User: A binder at this site has to satisfy the backbone hydrogen bonds of exposed strands while covering nonpolar side chains bordered by charged ones. Which side chains suit that mixture? The target is a FAS1-like dehydratase domain-containing protein.

Target sequence: MPAATAPVIDRLKSRIGVDGPSVTATVEAGHLKRFAEAIGDRNPRWASEVPPTFLVALAPSSVHVAEAEEYGKGWLNGGNRFEYVAPVTVGDHVTATGRIADVYEKPGSTGALLFIIFETDYVNQRGELVARLRGTMIRR

Starting minibinder: VLEYGISENPDDPSDPETREEVEKVLKSGYVVLVVKLDGEIIAVGKVPKELLESDDFESSLIIQYLLAMAILRKRYGIDLSKL

Structure prediction before any mutation:
Amino acid sequence: MPAATAPVIDRLKSRIGVDGPSVTATVEAGHLKRFAEAIGDRNPRWASEVPPTFLVALAPSSVHVAEAEEYGKGWLNGGNRFEYVAPVTVGDHVTATGRIADVYEKPGSTGALLFIIFETDYVNQRGELVARLRGTMIRR
Amino acid sequence: VLEYGISENPDDPSDPETREEVEKVLKSGYVVLVVKLDGEIIAVGKVPKELLESDDFESSLIIQYLLAMAILRKRYGIDLSKL
Repeated sequence: MPAATAPVIDRLKSRIGVDGPSVTATVEAGHLKRFAEAIGDRNPRWASEVPPTFLVALAPSSVHVAEAEEYGKGWLNGGNRFEYVAPVTVGDHVTATGRIADVYEKPGSTGALLFIIFETDYVNQRGELVARLRGTMIRR
Repeated sequence: VLEYGISENPDDPSDPETREEVEKVLKSGYVVLVVKLDGEIIAVGKVPKELLESDDFESSLIIQYLLAMAILRKRYGIDLSKL
């Protein structure tokens, strides 16, 4: 039974390009309002239009990387790239599908660093791609 | 396209420069956060490193975004409606 006993990096690499379960959620005005308040943005545009990163809160990642917790002691966010392809507004049904795009180690001064690159596609109720997130998680 | 990260080269976090910036965070009290819009750097700021570390990865994504937006608003006077 090699998968459960394999090194964590090899188990994660075996999942590169494999879509996780999709998560579908509806953009609701109340949720948008609470999110805008939490980020301190009073722009009235957010009463109906999705501000940056809202989709992360609406449809959290379906890609589980709990195995990486066996590696190192904590997480560091290396950066995020958000591409908004089409507007997302109140009433839309958004489906998020995530995947591991890459996994690798780099040497560090306190031991090896594990880099996990993930990618999430956001698709609306018409089957149209509306946004893409590409981000870097670092386990150390 | 909105990008933000802890690297002088946030477009390629696998780059050795990105690795070196991770090591800076591990060794210092501050990190440099770079914000780009459509490929152009529009803000740069120092943030305390502890705000980038987390036992909860999903929270770290949102926290880093909040730090980037705070830098844009308070230091550069940039309205989020232009993103």

Reply: Each step mutates the binder's parent sequence, the best design so far, and is compared with it. Structures and binding effects alike are computational calls, not measurements.

User: Hypothetically, would D11->N with L83->W make binding worse or better?

Reply: Neither, by prediction, so the parent stays. Both loop positions start without a steady contact. N11 lies against target R134 and hydrogen bonds to target T136, while W83 meets target P52. Binder Y65 loses P52, so the tryptophan may merely replace an existing contact.

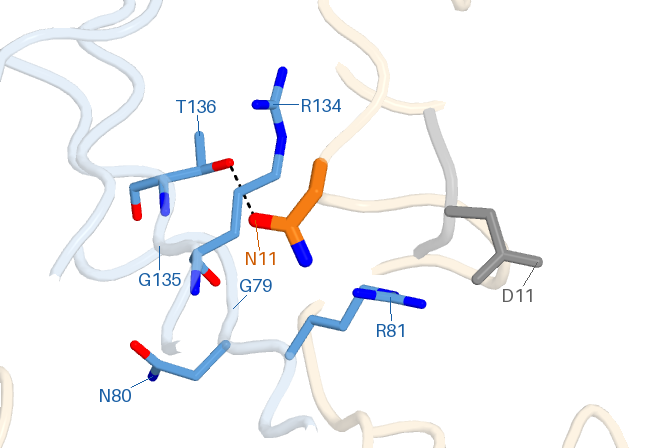
D11->N, with the old binder laid onto the new pose, shows the old side chain in gray, the new in orange and target residues including R134 and T136 in blue. These views use one predicted model apiece and draw its polar contacts as dashes; only those that persist from model to model count as bonds in the text.

User: Should L2->F with L61->G go into the affinity-maturation round?

Reply: No; the pair is expected to undermine binding. In the parent, L2 pairs its backbone with target F82, and L61 rests on target F118. The variant cannot be placed reliably. Glycine may cost both nonpolar contact and stability in the second helix, though neither mutation is tested alone.

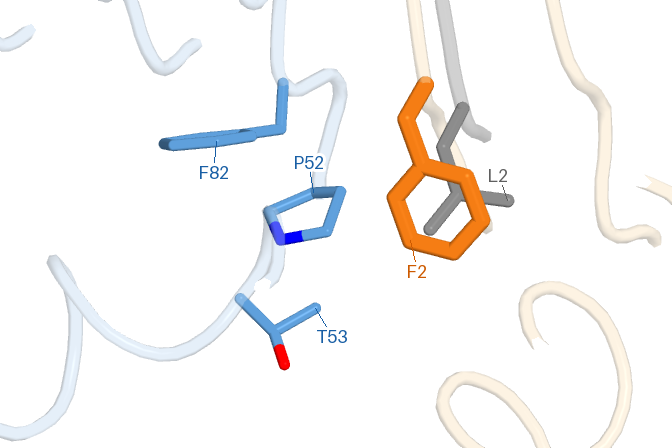
L2->F is shown with target P52, T53 and F82.

User: Could E3->D with S81->E give a tighter hold?

Reply: No, a looser hold is predicted. Binder E3 lies along target R81, and binder S81 grazes target R45. The shorter aspartate might reach its arginine less well, but the new pose is too uncertain to tell.

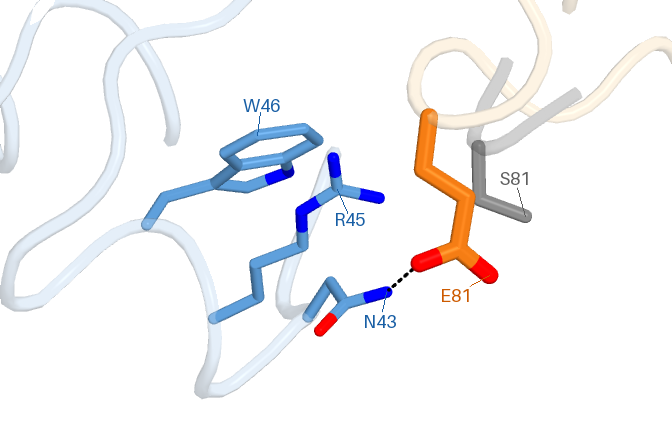
S81->E is shown with target N43, R45 and W46.

User: Is L52->K with S54->I neutral for binding?

Reply: No, it is computed to be detrimental. Binder L52 brushes target W75, L76 and N77, while S54 bonds backbone to backbone with that W75. Added charge and branching could disturb this binder loop, although there is no dependable pose to confirm it.

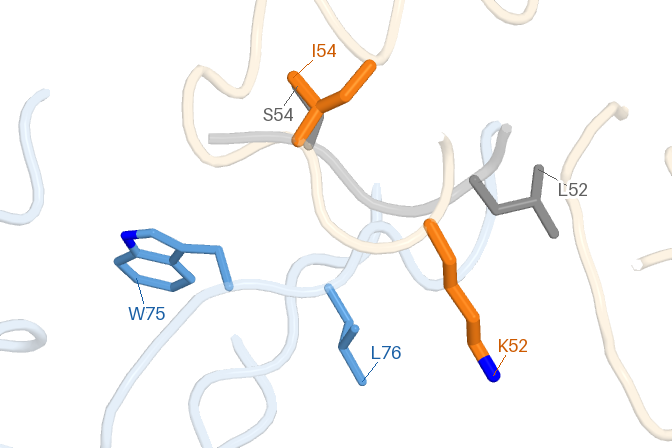
L52->K and S54->I are shown with target W75 and L76.

User: Would S14->T with Q64->N make binding worse or better?

Reply: Neither, as modelled, and the parent stays. T14 gains only a faint touch on target K106. The shorter N64 still meets target N77 but loses glutamine's hydrogen bonds to target N77 and N80. New bonds from binder Y4, I6 and L52 may compensate.

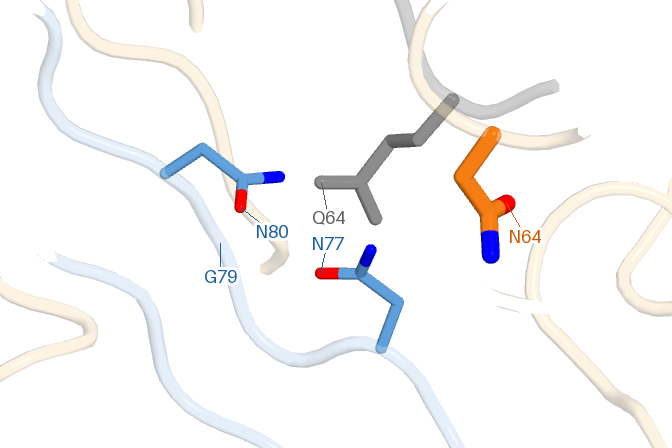
Q64->N is shown with target N77, G79 and N80.

User: Should I6->Q with E23->N go forward?

Reply: No; predicted binding weakens, with no trustworthy pose. The parent's I6 covers target L76 and G78, and its E23 hydrogen bonds to the backbone of target S109. Polar glutamine may suit the first patch poorly, and asparagine may fall short of the second.

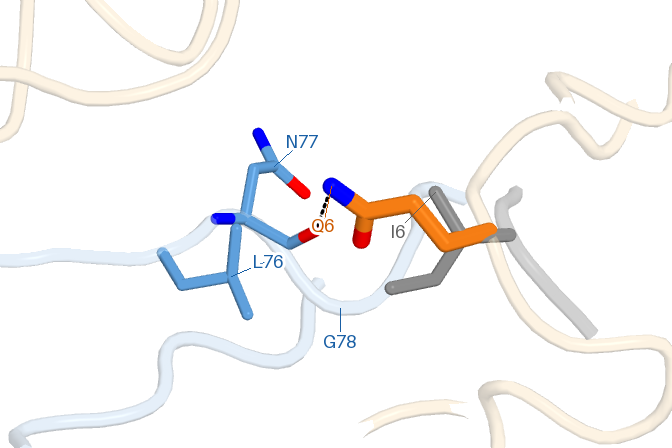
I6->Q is shown with target L76, N77 and G78.

User: Could P13->V with R19->S tighten the hold?

Reply: No, the modelled hold stays similar, so neither is kept. Binder position 13 has no steady contact either way. In the first helix, S19 trades arginine's packing against target P107 for a hydrogen bond to its backbone, suggesting that the long charged side chain is dispensable.

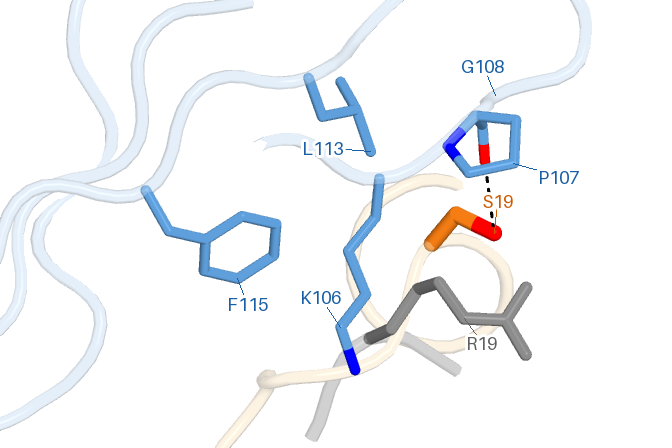
R19->S is shown with target K106, P107 and L113.

User: Is L2->S with E3->A a neutral change?

Reply: No, it is predicted to be detrimental, and the binder's placement becomes uncertain. Binder L2 and E3 normally lie along target F82 and R81. L2 bonds through its backbone, but trimming both side chains may weaken the strand that presents it.

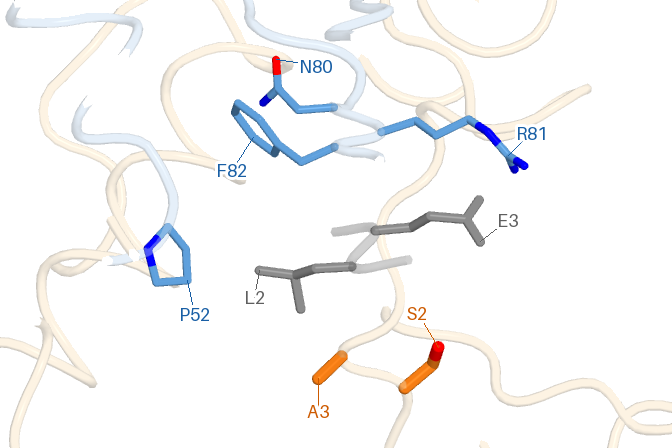
L2->S and E3->A are shown with target R81 and F82, the variant laid onto the earlier design's pose.

User: Hypothetically, would R19->A with Y65->F make binding worse or better?

Reply: Better, by prediction, and this becomes the parent sequence. Binder position 19 moves from target P107 to K106 and L113. Without the hydroxyl, binder F65 keeps target T53 and exchanges P52 for V56. Binder I6 also gains a backbone bond to target G78. Both mutations plausibly suit nonpolar neighbours, but the credit cannot be divided.

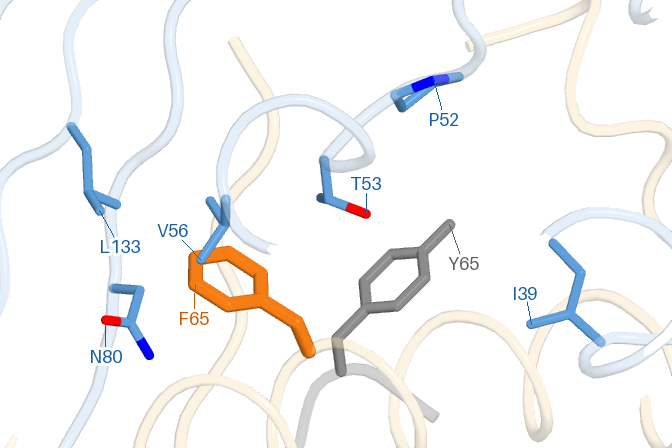
Y65->F is shown with target P52, T53 and V56.

User: Should F57->L with F65->I enter affinity maturation?

Reply: No; they seem to undermine computed binding. L57 keeps target W75, F118 and M137 but loses the ring's contact with target V65. Binder I65 adds target F82 to T53 and V56, while binder L61 loses target F118. Poorer filling around that aromatic cluster may be the cost.

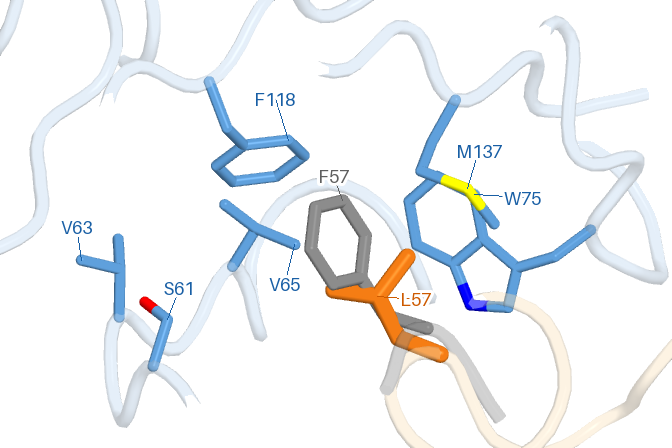
F57->L is shown with target V65, W75, F118 and M137.

User: Could G5->Y with L66->G give a tighter hold?

Reply: No, a far looser one is predicted, without a credible pose. Binder G5 skims target G78 and G79, where tyrosine may crowd the strands. Binder L66 rests on target F35, and glycine would remove that side chain and could loosen the helix.

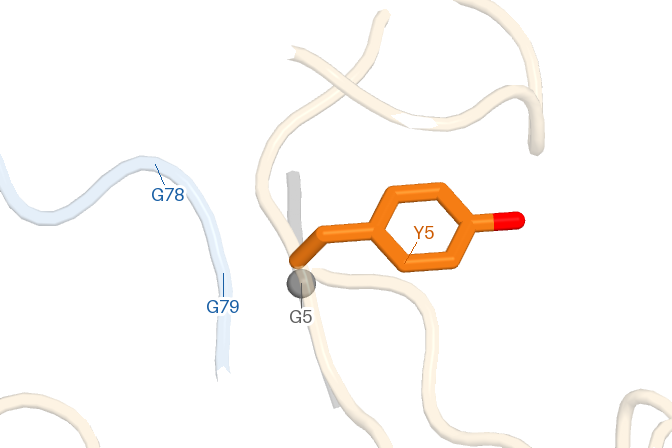
G5->Y is shown with target G78 and G79.

User: Is S60->A with L61->D neutral?

Reply: No, it is detrimental to modelled binding. A60 loses serine's hydrogen bond to the backbone of target N77, and D61 loses leucine's contact with target F118. Both now only graze the target, and a carboxylate is probably costly beside this nonpolar surface.

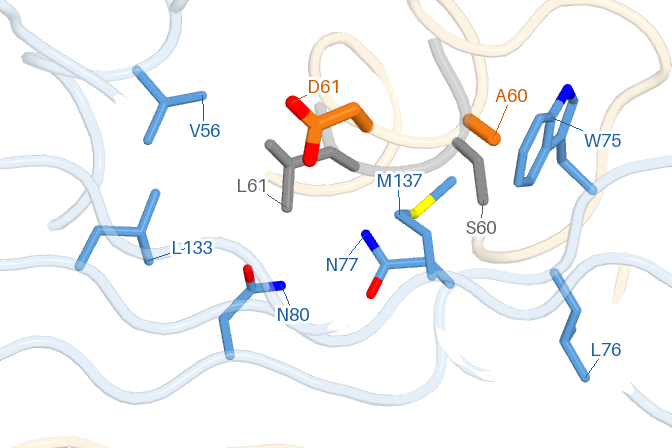
L61->D and S60->A are shown with target V56, W75, N77 and M137.

User: Would F57->E with F65->D make binding worse or better?

Reply: Worse, as computed. E57 keeps target W75 and M137 but loses target V65 and F118, while binder D65 keeps target T53 but loses V56. Both put charge where rings sit in the parent, and stripping water from those acids likely costs more than their contacts return.

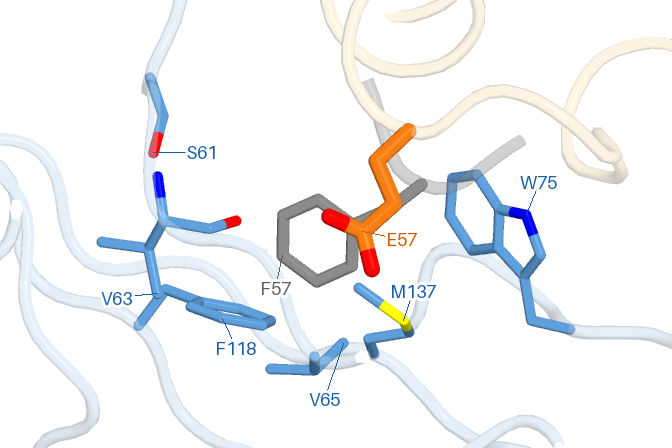
F57->E is shown with target V65, W75, F118 and M137.

User: Should E17->K with F65->V go forward?

Reply: Yes; they boost predicted binding and join the parent sequence. K17, like the glutamate, only brushes target Y104, K106 and F115. Binder V65 retains target T53 and V56 and adds F35, so a ring appears unnecessary here. Binder S14 also gains contacts with target G79, N80 and T136, and either mutation could contribute.

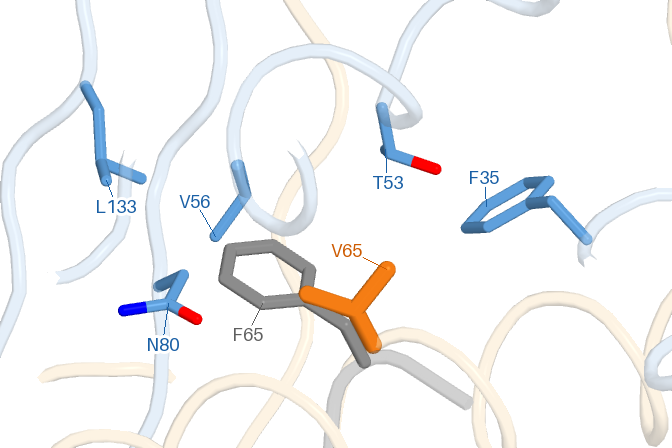
F65->V is shown with target F35, T53 and V56.

User: Could D15->P with K74->S tighten the hold?

Reply: Yes, a tighter hold is expected, and both are carried forward. Where D15 hardly reaches the target, P15 settles against target G78, G79 and T136, perhaps also stiffening its loop. S74 replaces lysine's packing on target I39 and G40 with a hydrogen bond to the I39 backbone. Their separate effects are unknown.

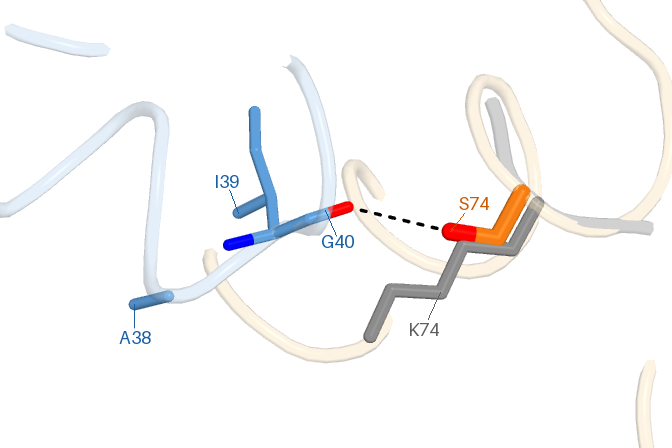
K74->S is shown with target A38, I39 and G40.

User: Is M69->Q with R73->M neutral for binding?

Reply: No, it is predicted to be strongly detrimental. Q69 keeps target I39 and swaps packing on target T53 for a hydrogen bond. M73 still touches target D41 but cannot form arginine's salt bridge. Binder A70 and S74 also lose target I39, suggesting that this end of the helix is less well anchored.

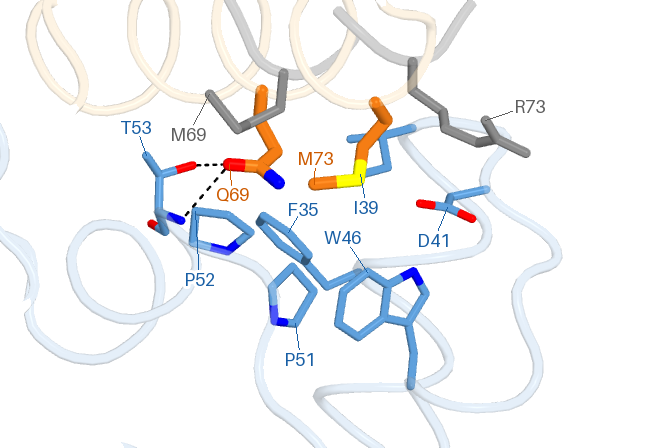
M69->Q and R73->M are shown with target I39, D41 and T53.

User: Hypothetically, would V1->E with D79->Y make binding worse or better?

Reply: Far worse, by prediction. E1 gains a salt bridge to target R81 but loses valine's contact with target E83, whose charge might repel it. Y79 meets target N43, giving up aspartate's salt bridge to target R45. A new ion pair apparently need not repay the loss of another.

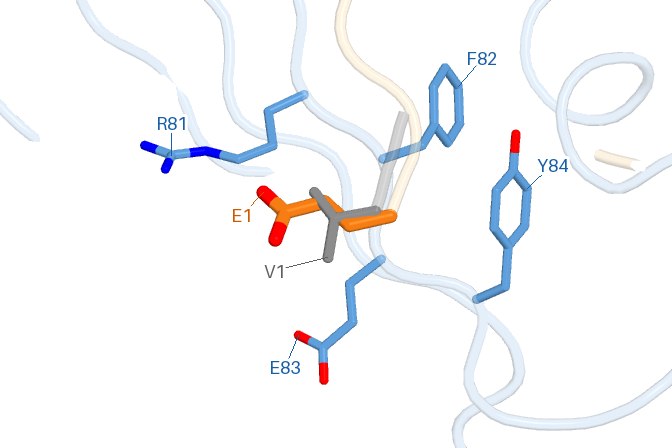
V1->E is shown with target R81, F82, E83 and Y84.

User: Should A19->M with Q64->N enter affinity maturation?

Reply: No; modelled binding falls sharply. M19 keeps target L113 and adds G108, while N64 bonds to target N77 but loses N80. Binder K17, L26 and L61 also lose contacts. Q64->N is tolerated alongside S14->T in an earlier parent, which casts suspicion on methionine without isolating it.

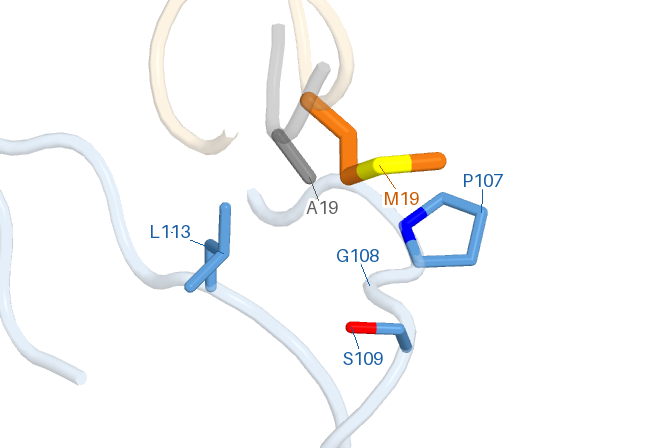
A19->M is shown with target P107, G108, S109 and L113.

User: Which design comes out best overall?

Reply: The one carrying D15->P, E17->K, R19->A, Y65->V and K74->S. It is predicted to bind far better than the start, with a confidently modelled interface.

Its sequence is: VLEYGISENPDDPSPPKTAEEVEKVLKSGYVVLVVKLDGEIIAVGKVPKELLESDDFESSLIIQVLLAMAILRSRYGIDLSKL

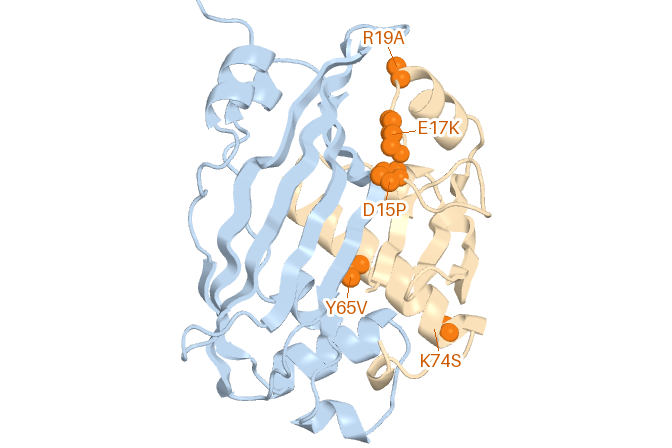
The whole final complex shows the target in pale blue, the binder in pale orange and side chains that differ from the start as orange spheres.

User: What does this target want from a binder?

Reply: The predictions favor a strand whose L2, Y4 and I6 pair with the backbones of target F82, N80 and G78. They also favor a nonpolar helix face: aromatic F57 and aliphatic L61 against target F118 and M137, compact V65 against target T53 and V56, L66 on target F35, and M69 on target I39. Elsewhere, binder P15 fits against target G78 and G79, and small A19 against target L113.

Polar contacts complete the interface. Binder Q64 hydrogen bonds to target N77 and N80, and binder S54 and S74 to the backbones of target W75 and I39. Binder E53, R73 and D79 form salt bridges with target R140, D41 and R45, respectively.

The predictions disfavor acids at binder positions 57, 61 and 65, glycine in the second helix, bulk at position 5, methionine at 19, and removing the charges at 73 and 79. Because the mutations come in pairs, each single-position preference remains an inference.